Engineer: A tryptophan sits on a strand of our target, a cupin domain-containing protein from Gammaproteobacteria. How does the nanobody meet it? Numbering is sequential along each chain, not an antibody scheme.

Target: MNNLLTELPENLTGEVFQTIIENKGVKIERITSLGQVTPAGEWYDQPQNEWVLLLQGRARLAFEDGREQSLQPGDHAWLPAHCRHRVSWTDPDQPTLWLAVHWPRPE

Starting nanobody: EVQLVESGGGLVQPGGSLRLSCAASGRTSSIKAMAWFRQAPGQEREFVAGIRVSSGRTLYADSVRGRFTNSRDNSKNTLYLQMNSLRAEDTAVYYCAASIKDSFFGISNPGKQDYWGQGTLVTVSS

Here is the predicted structure of the unmutated complex.
């Protein structure tokens, strides 16, 4: 797929992850949501660095210290290794598209 | 045609530690995610921790946060669960699960897993 804003998944009953490029430990993926959130009582905590860019829609991230970050198209967030976070909201009325980049933590 | 075999369960005192292993064999290149679930008698199967193979993205249930560490050795196709500070409520049969789908399904949803192991019993008792 050449345009990340098109060819959206037909079924969005859950988050859909699509690999764009994977090379030498770096992975770039599109994530598509329609109102899905990290389920209550669950948290991401991962060993890789992650950077996310919101391409379309709206979302909110929540962090372990209680901080929240709302995102609109063009907004981005850096999620360093072991930064505990969750997706606390995504817009249920339209698809939310994310570009996610993962890379290994430097030694 | 993926097979999952858990090991490492046993009897341990409260505050103790155990390390579970889940060895994957067969068509392991098709695996997109692996997870640990647990089930106590009379309870529904509960998500513990999960990892997406491609990114290493890792998700934990809040009940095990800070006590359990989920990791995967890609070269051995083996998923590990390091369990520290064990409590009586951690007593359960622990199941390894794997999914080959990355589209509709959450890693923490037991109904969305494609393969399951036989389970390994963990008992936390004085």
């Amino acid at each position: 797929m050449n345009n990340l804003l098109t060819e959206l998944p037909e079924n969005l009953t859950g988050e859909v992850f699509q690999t764009i490029i994977e090379n030498k430990g770096v992975k770039i993926e599109r994530i598509t949501s329609l109102g899905q959130v990290t389920p209550a009582g669950e948290w991401y905590d991962q060993p890789q660095n992650e950077w996310v860019l919101l391409l379309q829609g709206r979302a909110r991230l929540a962090f372990e210290d209680g901080r929240e970050q709302s995102l609109q198209p063009g907004d981005h967030a850096w999620l360093p290794a072991h930064c505990r976070h969750r997706v606390s909201w995504t817009d249920p009325d339209q698809p939310t598209l994310w570009l996610a980049v993962h890379w290994p933590r430097p030694e | 045609e993926v097979q999952l075999v858990e090991s490492g369960g046993g009897l341990v005192q409260p505050g103790g530690s155990l390390r579970l292993s889940c060895a994957a064999s067969g068509r392991t290149s098709s695996i997109k995610a692996m997870a640990w679930f647990r089930q106590a008698p009379g309870q529904e199967r509960e998500f513990v921790a999960g990892i997406r193979v491609s990114s290493g993205r890792t998700l934990y249930a809040d009940s095990v946060r800070g006590r359990f560490t989920n990791s995967r050795d890609n070269s051995k196709n083996t998923l590990y669960l390091q369990m520290n500070s064990l409590r009586a409520e951690d007593t359960a049969v622990y199941y390894c699960a794997a999914s080959i789908k990355d589209s509709f399904f959450g890693i923490s949803n037991p109904g969305k897993q494609d393969y399951w192991g036989q389970g390994t019993l963990v008992t936390v008792s004085s």

Analyst: That is W43. The binder's T58, Y60 and D62 form backbone hydrogen bonds with target D45, W43 and G41, while binder R52 and R57 reach for acidic side chains nearby. All structures and binding effects here are computed predictions, not measurements.

Engineer: What happens with R57T and L59N, both in CDR2?

Analyst: The modelled interface deteriorates. R57 forms salt bridges with target E29 and E50, and L59 rests on target E42, W43 and Y44. The mutant has no reliable pose, so either change could be responsible.

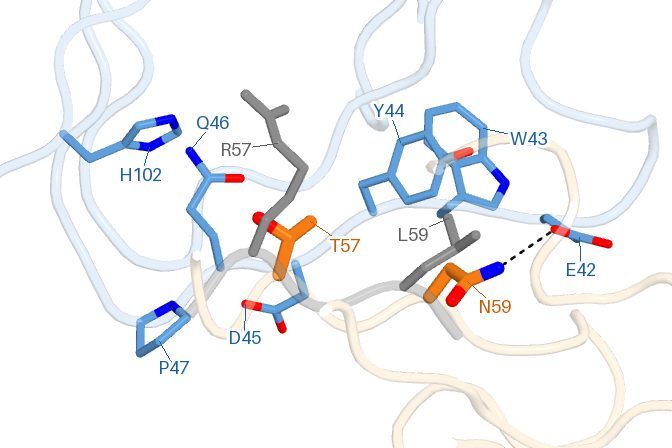
R57T and L59N near target W43, Y44 and H102, with old side chains gray, new ones orange and target residues blue. These views use one predicted model apiece and draw its polar contacts as dashes; some don't hold up in repeat predictions, and the text doesn't count them.

Engineer: And L59A with S103W in CDR3?

Analyst: A large predicted loss, with no dependable pose. Alanine has little with which to replace leucine's packing, while tryptophan adds bulk where serine only grazes target G14 and E15. Their effects cannot be separated.

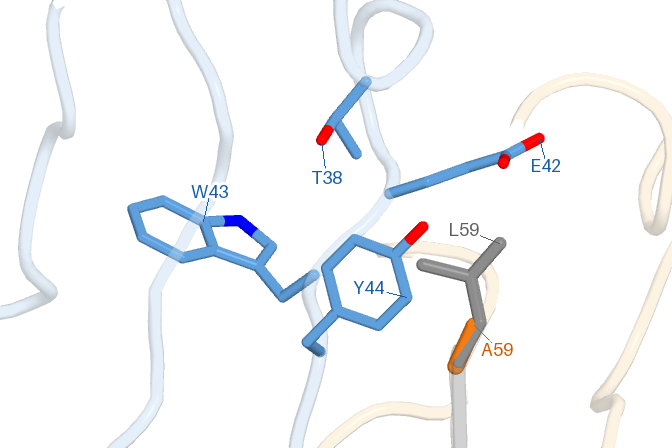
L59A, overlaid on the earlier pose, beside target E42, W43 and Y44.

Engineer: What about F105H alone, in CDR3?

Analyst: The prediction is essentially unchanged. Phenylalanine only brushes target E15, and histidine finds no lasting contact, although binder D62 gains a hydrogen bond to W43. We keep the starting design.

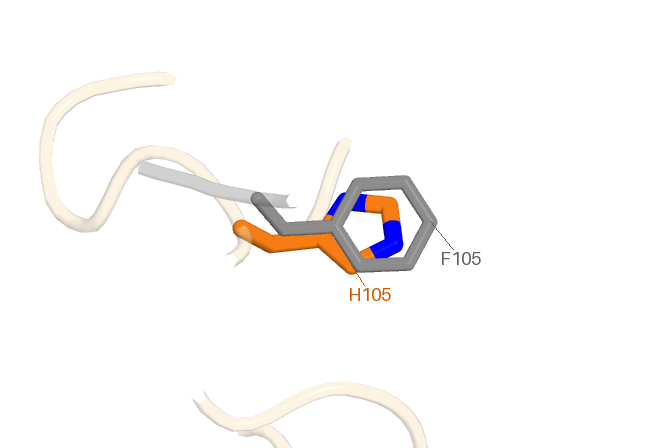
F105H, with no target residue close enough to draw.

Engineer: How does G56S in CDR2 fare?

Analyst: It is computed to be neutral. Glycine skims target Q46, P47 and Q48, and serine still skims the latter pair, apparently adding little.

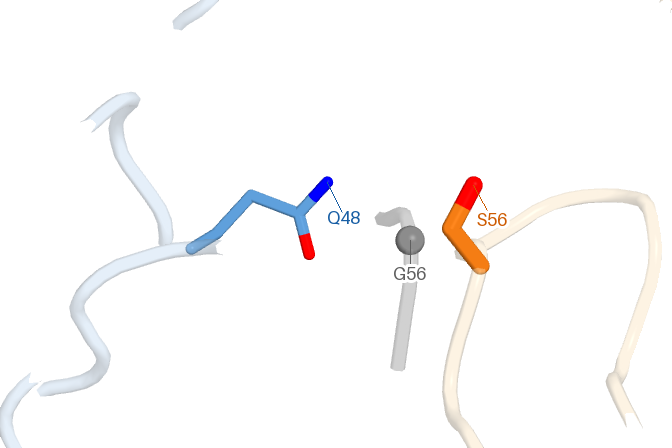
G56S near target Q48.

Engineer: Suppose we pair R52H with T58I in CDR2?

Analyst: The modelled interface improves, and this becomes the best design so far. H52 stays against target F17 but gives up the salt bridge to E29. I58 keeps the backbone bond to target D45 and adds packing on Q46, while binder R57 settles against target H102. Closer packing may outweigh the lost charge pair.

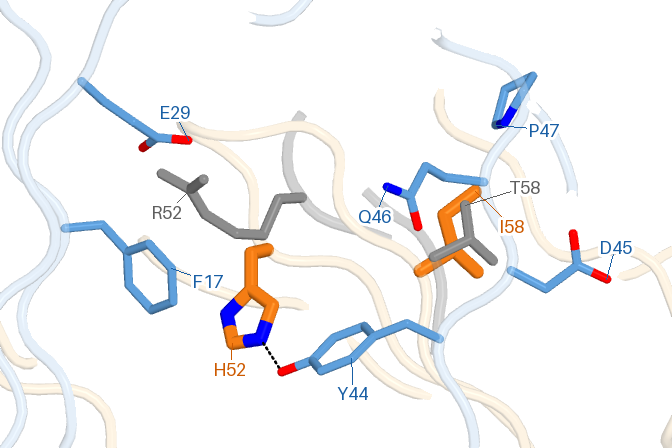
R52H and T58I near target F17, E29, D45 and Q46.

Engineer: From there, R57V?

Analyst: It underperforms badly in silico. Arginine lies against target F17, Y44 and H102, hydrogen-bonds to H102 and pairs with E29 and E50. The mutant has no reliable pose, probably because valine lacks both the reach and the polar tip.

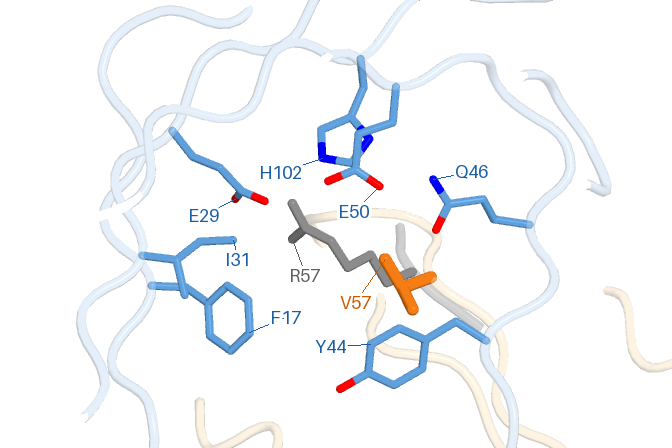
R57V among target F17, E29, Y44, E50 and H102.

Engineer: What do I58K and L59F do together?

Analyst: They are computed to be strongly unfavorable. The pair replaces isoleucine's packing on target Q46 with a flexible, charged chain, and puts a rigid ring where leucine fits against E42, W43 and Y44. With no trustworthy pose, the cause stays open.

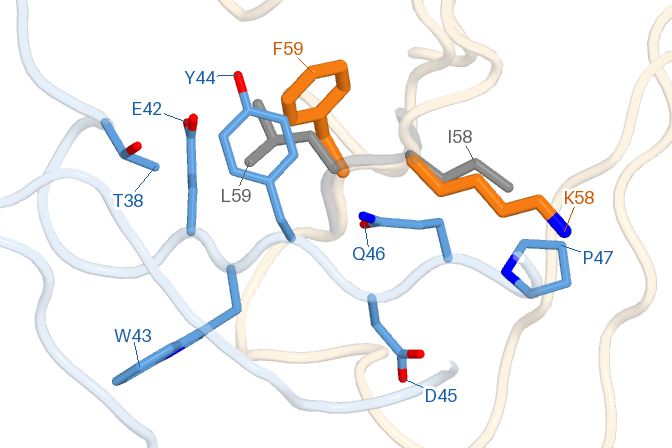
I58K and L59F, overlaid on the earlier pose, along target E42 to P47.

Engineer: And L59H with S103L?

Analyst: The modelled interface deteriorates sharply, leaving no dependable pose. S103 only grazes target G14 to V16, so I suspect the exchange of a well-packed leucine for a polar ring, though neither change is isolated.

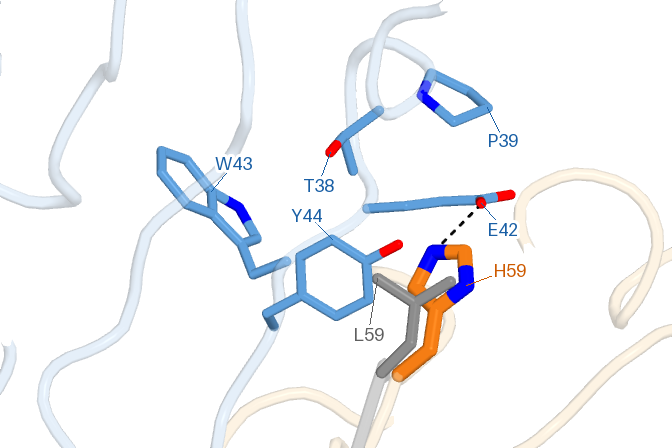
L59H beside target E42, W43 and Y44.

Engineer: How about H52S with F105H?

Analyst: That is a predicted loss. Serine gives up histidine's contact with target F17, and binder R57 stops packing on target H102. Residue 105 rests on target Q36 with either ring, so the visible losses lie in CDR2.

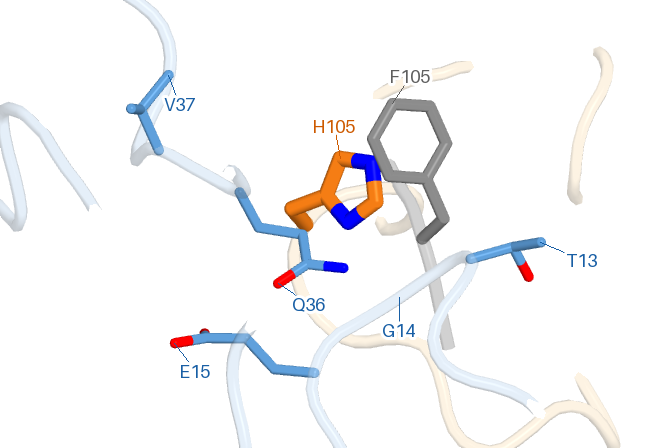
F105H near target E15 and Q36, with the old binder overlaid on the new pose.

Engineer: What if R57Y accompanies F105H?

Analyst: It performs about equally in silico, so the best design so far stands. Tyrosine loses the salt bridges but hydrogen-bonds to target E50 and packs against F17, I31, Y44, Q46, E50 and H102. Reach and a polar tip may substitute for charge. Binder H105 leaves target Q36, I58 leaves Q46, and D62 gains a hydrogen bond to W43.

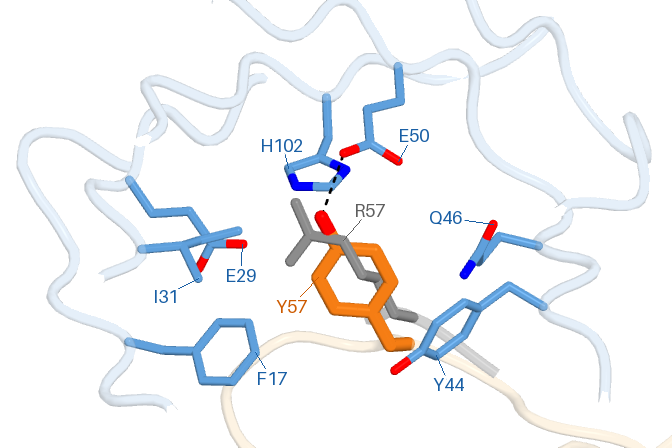
R57Y among target F17, I31, Y44, E50 and H102.

Engineer: Take G56V with S103Y.

Analyst: A predicted gain, and both changes carry forward. Valine packs on target H102, whereas glycine only skims Q46 and Q48. Y103 has no persistent contact, and binder I58 loses its packing on Q46. Valine's nonpolar contact is the likelier explanation, but it is not tested alone.

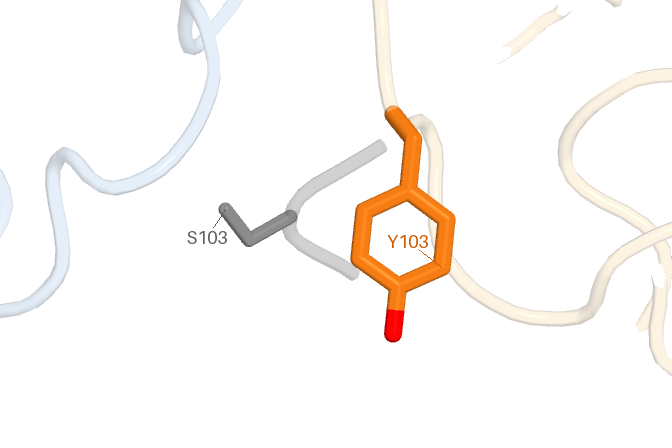
S103Y, with the old binder overlaid on the new pose and no target residue close enough to draw.

Engineer: What about H52R and I58T, restoring the starting residues?

Analyst: The mutant underperforms by a wide margin in silico. In this background H52 hydrogen-bonds to target Y44. Arginine instead regains F17 and the E29 salt bridge, but sits near the target's positive K27. Threonine keeps the backbone bond to D45 without isoleucine's packing on P47. Repulsion and lost packing could both contribute.

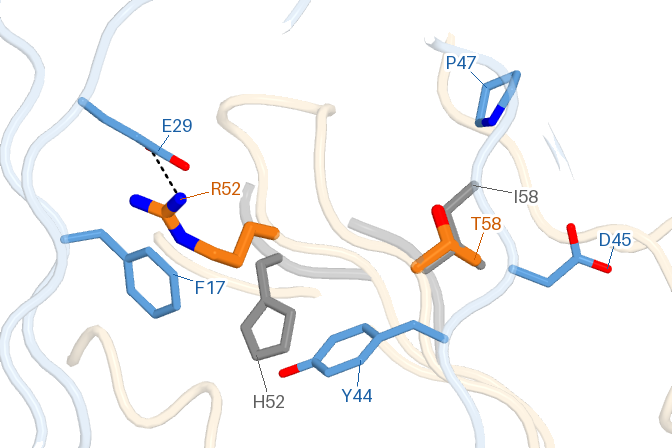
H52R and I58T near target F17, E29, Y44 and P47.

Engineer: And H52S with F105H, now alongside V56 and Y103?

Analyst: Here the modelled interface improves, giving a new best design so far. Serine loses the hydrogen bond to target Y44, while H105 keeps E15 and Q36 but releases V37 and T38. Those contacts do not explain the gain. The same pair was computed to be unfavorable earlier, so its effect appears to depend on the surrounding residues.

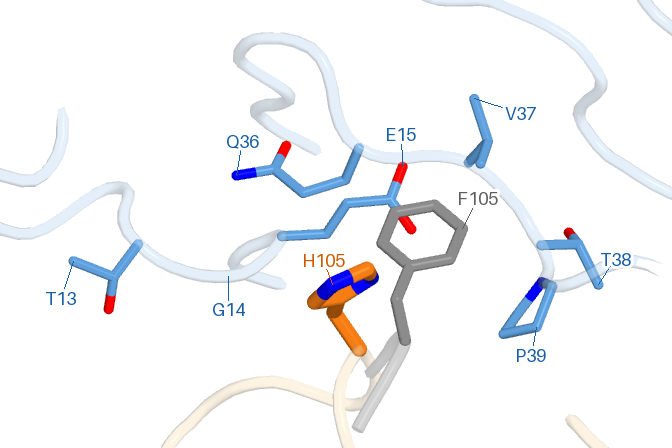
F105H near target E15, Q36, V37 and T38.

Engineer: What does I58Q do by itself?

Analyst: It outperforms the best design so far in silico, and we keep it. Both residues bond to target D45 through the backbone and pack on P47. Glutamine's polar end may suit this spot, but the contacts offer no clear reason.

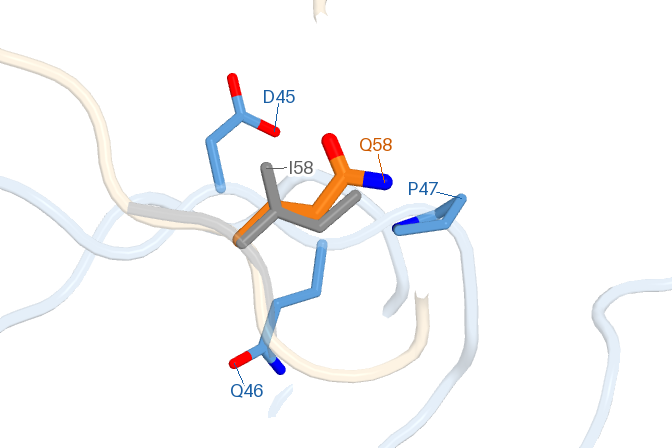
I58Q beside target D45, Q46 and P47.

Engineer: How do Q58H and H105L fare?

Analyst: They are computed to be unfavorable. H58 keeps target D45 and P47 and adds Q46, L105 keeps G14 but trades E15 for Q36, and binder S54 gains packing on K27. Histidine may suit the acidic E15 better than leucine does, though the changes are not separated.

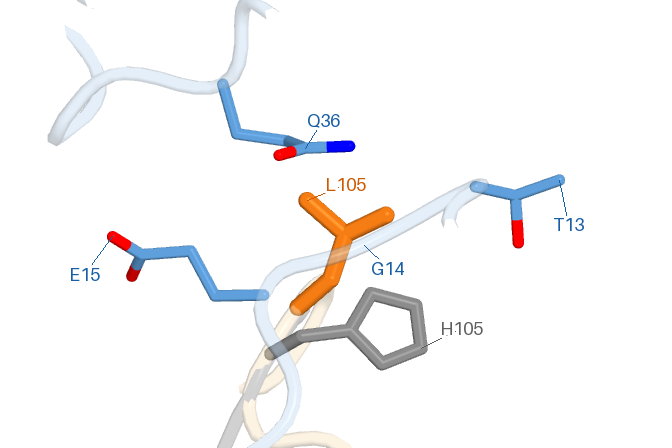
H105L near target G14, E15 and Q36.

Engineer: And H105L with Y103M?

Analyst: The modelled interface deteriorates. Methionine reaches target G14, where tyrosine has no stable contact, but L105 shifts from G14 and E15 to Q36 and V37. Both mutants with this leucine lose E15, which casts suspicion on it without proving anything.

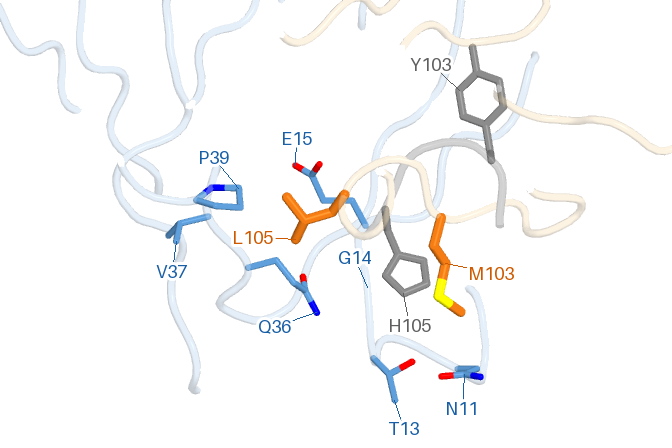
Y103M and H105L near target G14, E15, Q36 and V37.

Engineer: What about Q58T with Y103R?

Analyst: It underperforms in silico. Threonine adds a hydrogen bond to the backbone of target D45 but loses P47. Arginine packs on target N11 and bonds to the backbone of N11 and G14. These bonds may merely replace bonds to water, leaving the lost packing uncompensated.

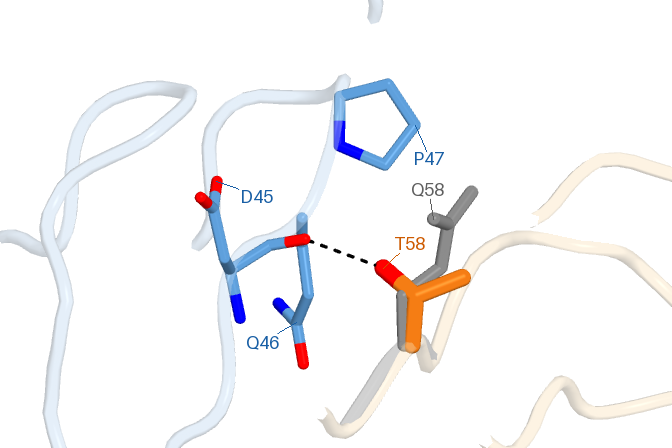
Q58T beside target D45, Q46 and P47.

Engineer: And L59Q with Y103S?

Analyst: The result is a predicted loss. Glutamine hydrogen-bonds to target E42 but gives up leucine's packing on E42, W43 and Y44. Serine gains a bond to the backbone of target E15, which tyrosine lacks. Polar contacts seem a poor exchange for that nonpolar fit.

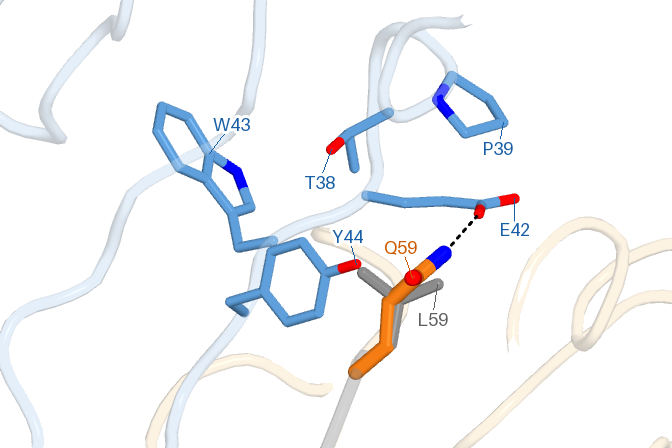
L59Q beside target E42, W43 and Y44.

Engineer: Which design is best overall?

Analyst: The one carrying R52S, G56V, T58Q, S103Y and F105H. It far outperforms the start in silico, and its interface is predicted with confidence.

Its sequence: EVQLVESGGGLVQPGGSLRLSCAASGRTSSIKAMAWFRQAPGQEREFVAGISVSSVRQLYADSVRGRFTNSRDNSKNTLYLQMNSLRAEDTAVYYCAASIKDYFHGISNPGKQDYWGQGTLVTVSS

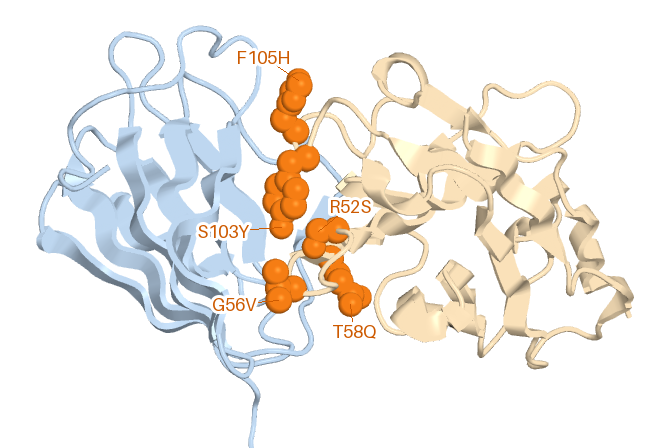
The final complex, with the target pale blue, the binder pale orange and side chains that differ from the start as orange spheres.

Engineer: So what does this target want from a binder?

Analyst: The predictions favor backbone pairing from binder positions 58, 60 and 62 to target D45, W43 and G41, supported by binder F47 and S108 at target E42 and by R65 at target E64.

They favor leucine at binder 59, against W43 and Y44. Every mutant replacing it fares worse, although each carries another change. Position 57 suits a long side chain with a polar tip reaching target E50, either arginine or apparently tyrosine. Glutamine is preferred at 58, against target P47, and valine at 56 packs on target K27 and H102. In CDR3, F104 covers target F17 and Y44, and H105 meets G14 and E15, while Y103 has no clear role.

The predictions argue against short side chains at 57 and, more tentatively, against leucine at 105 or arginine at 52 near the target's K27. Serine at 52 with histidine at 105 is favored only once V56 and Y103 are present, and extra hydrogen bonds are no guarantee of a predicted gain when they come at the cost of packing.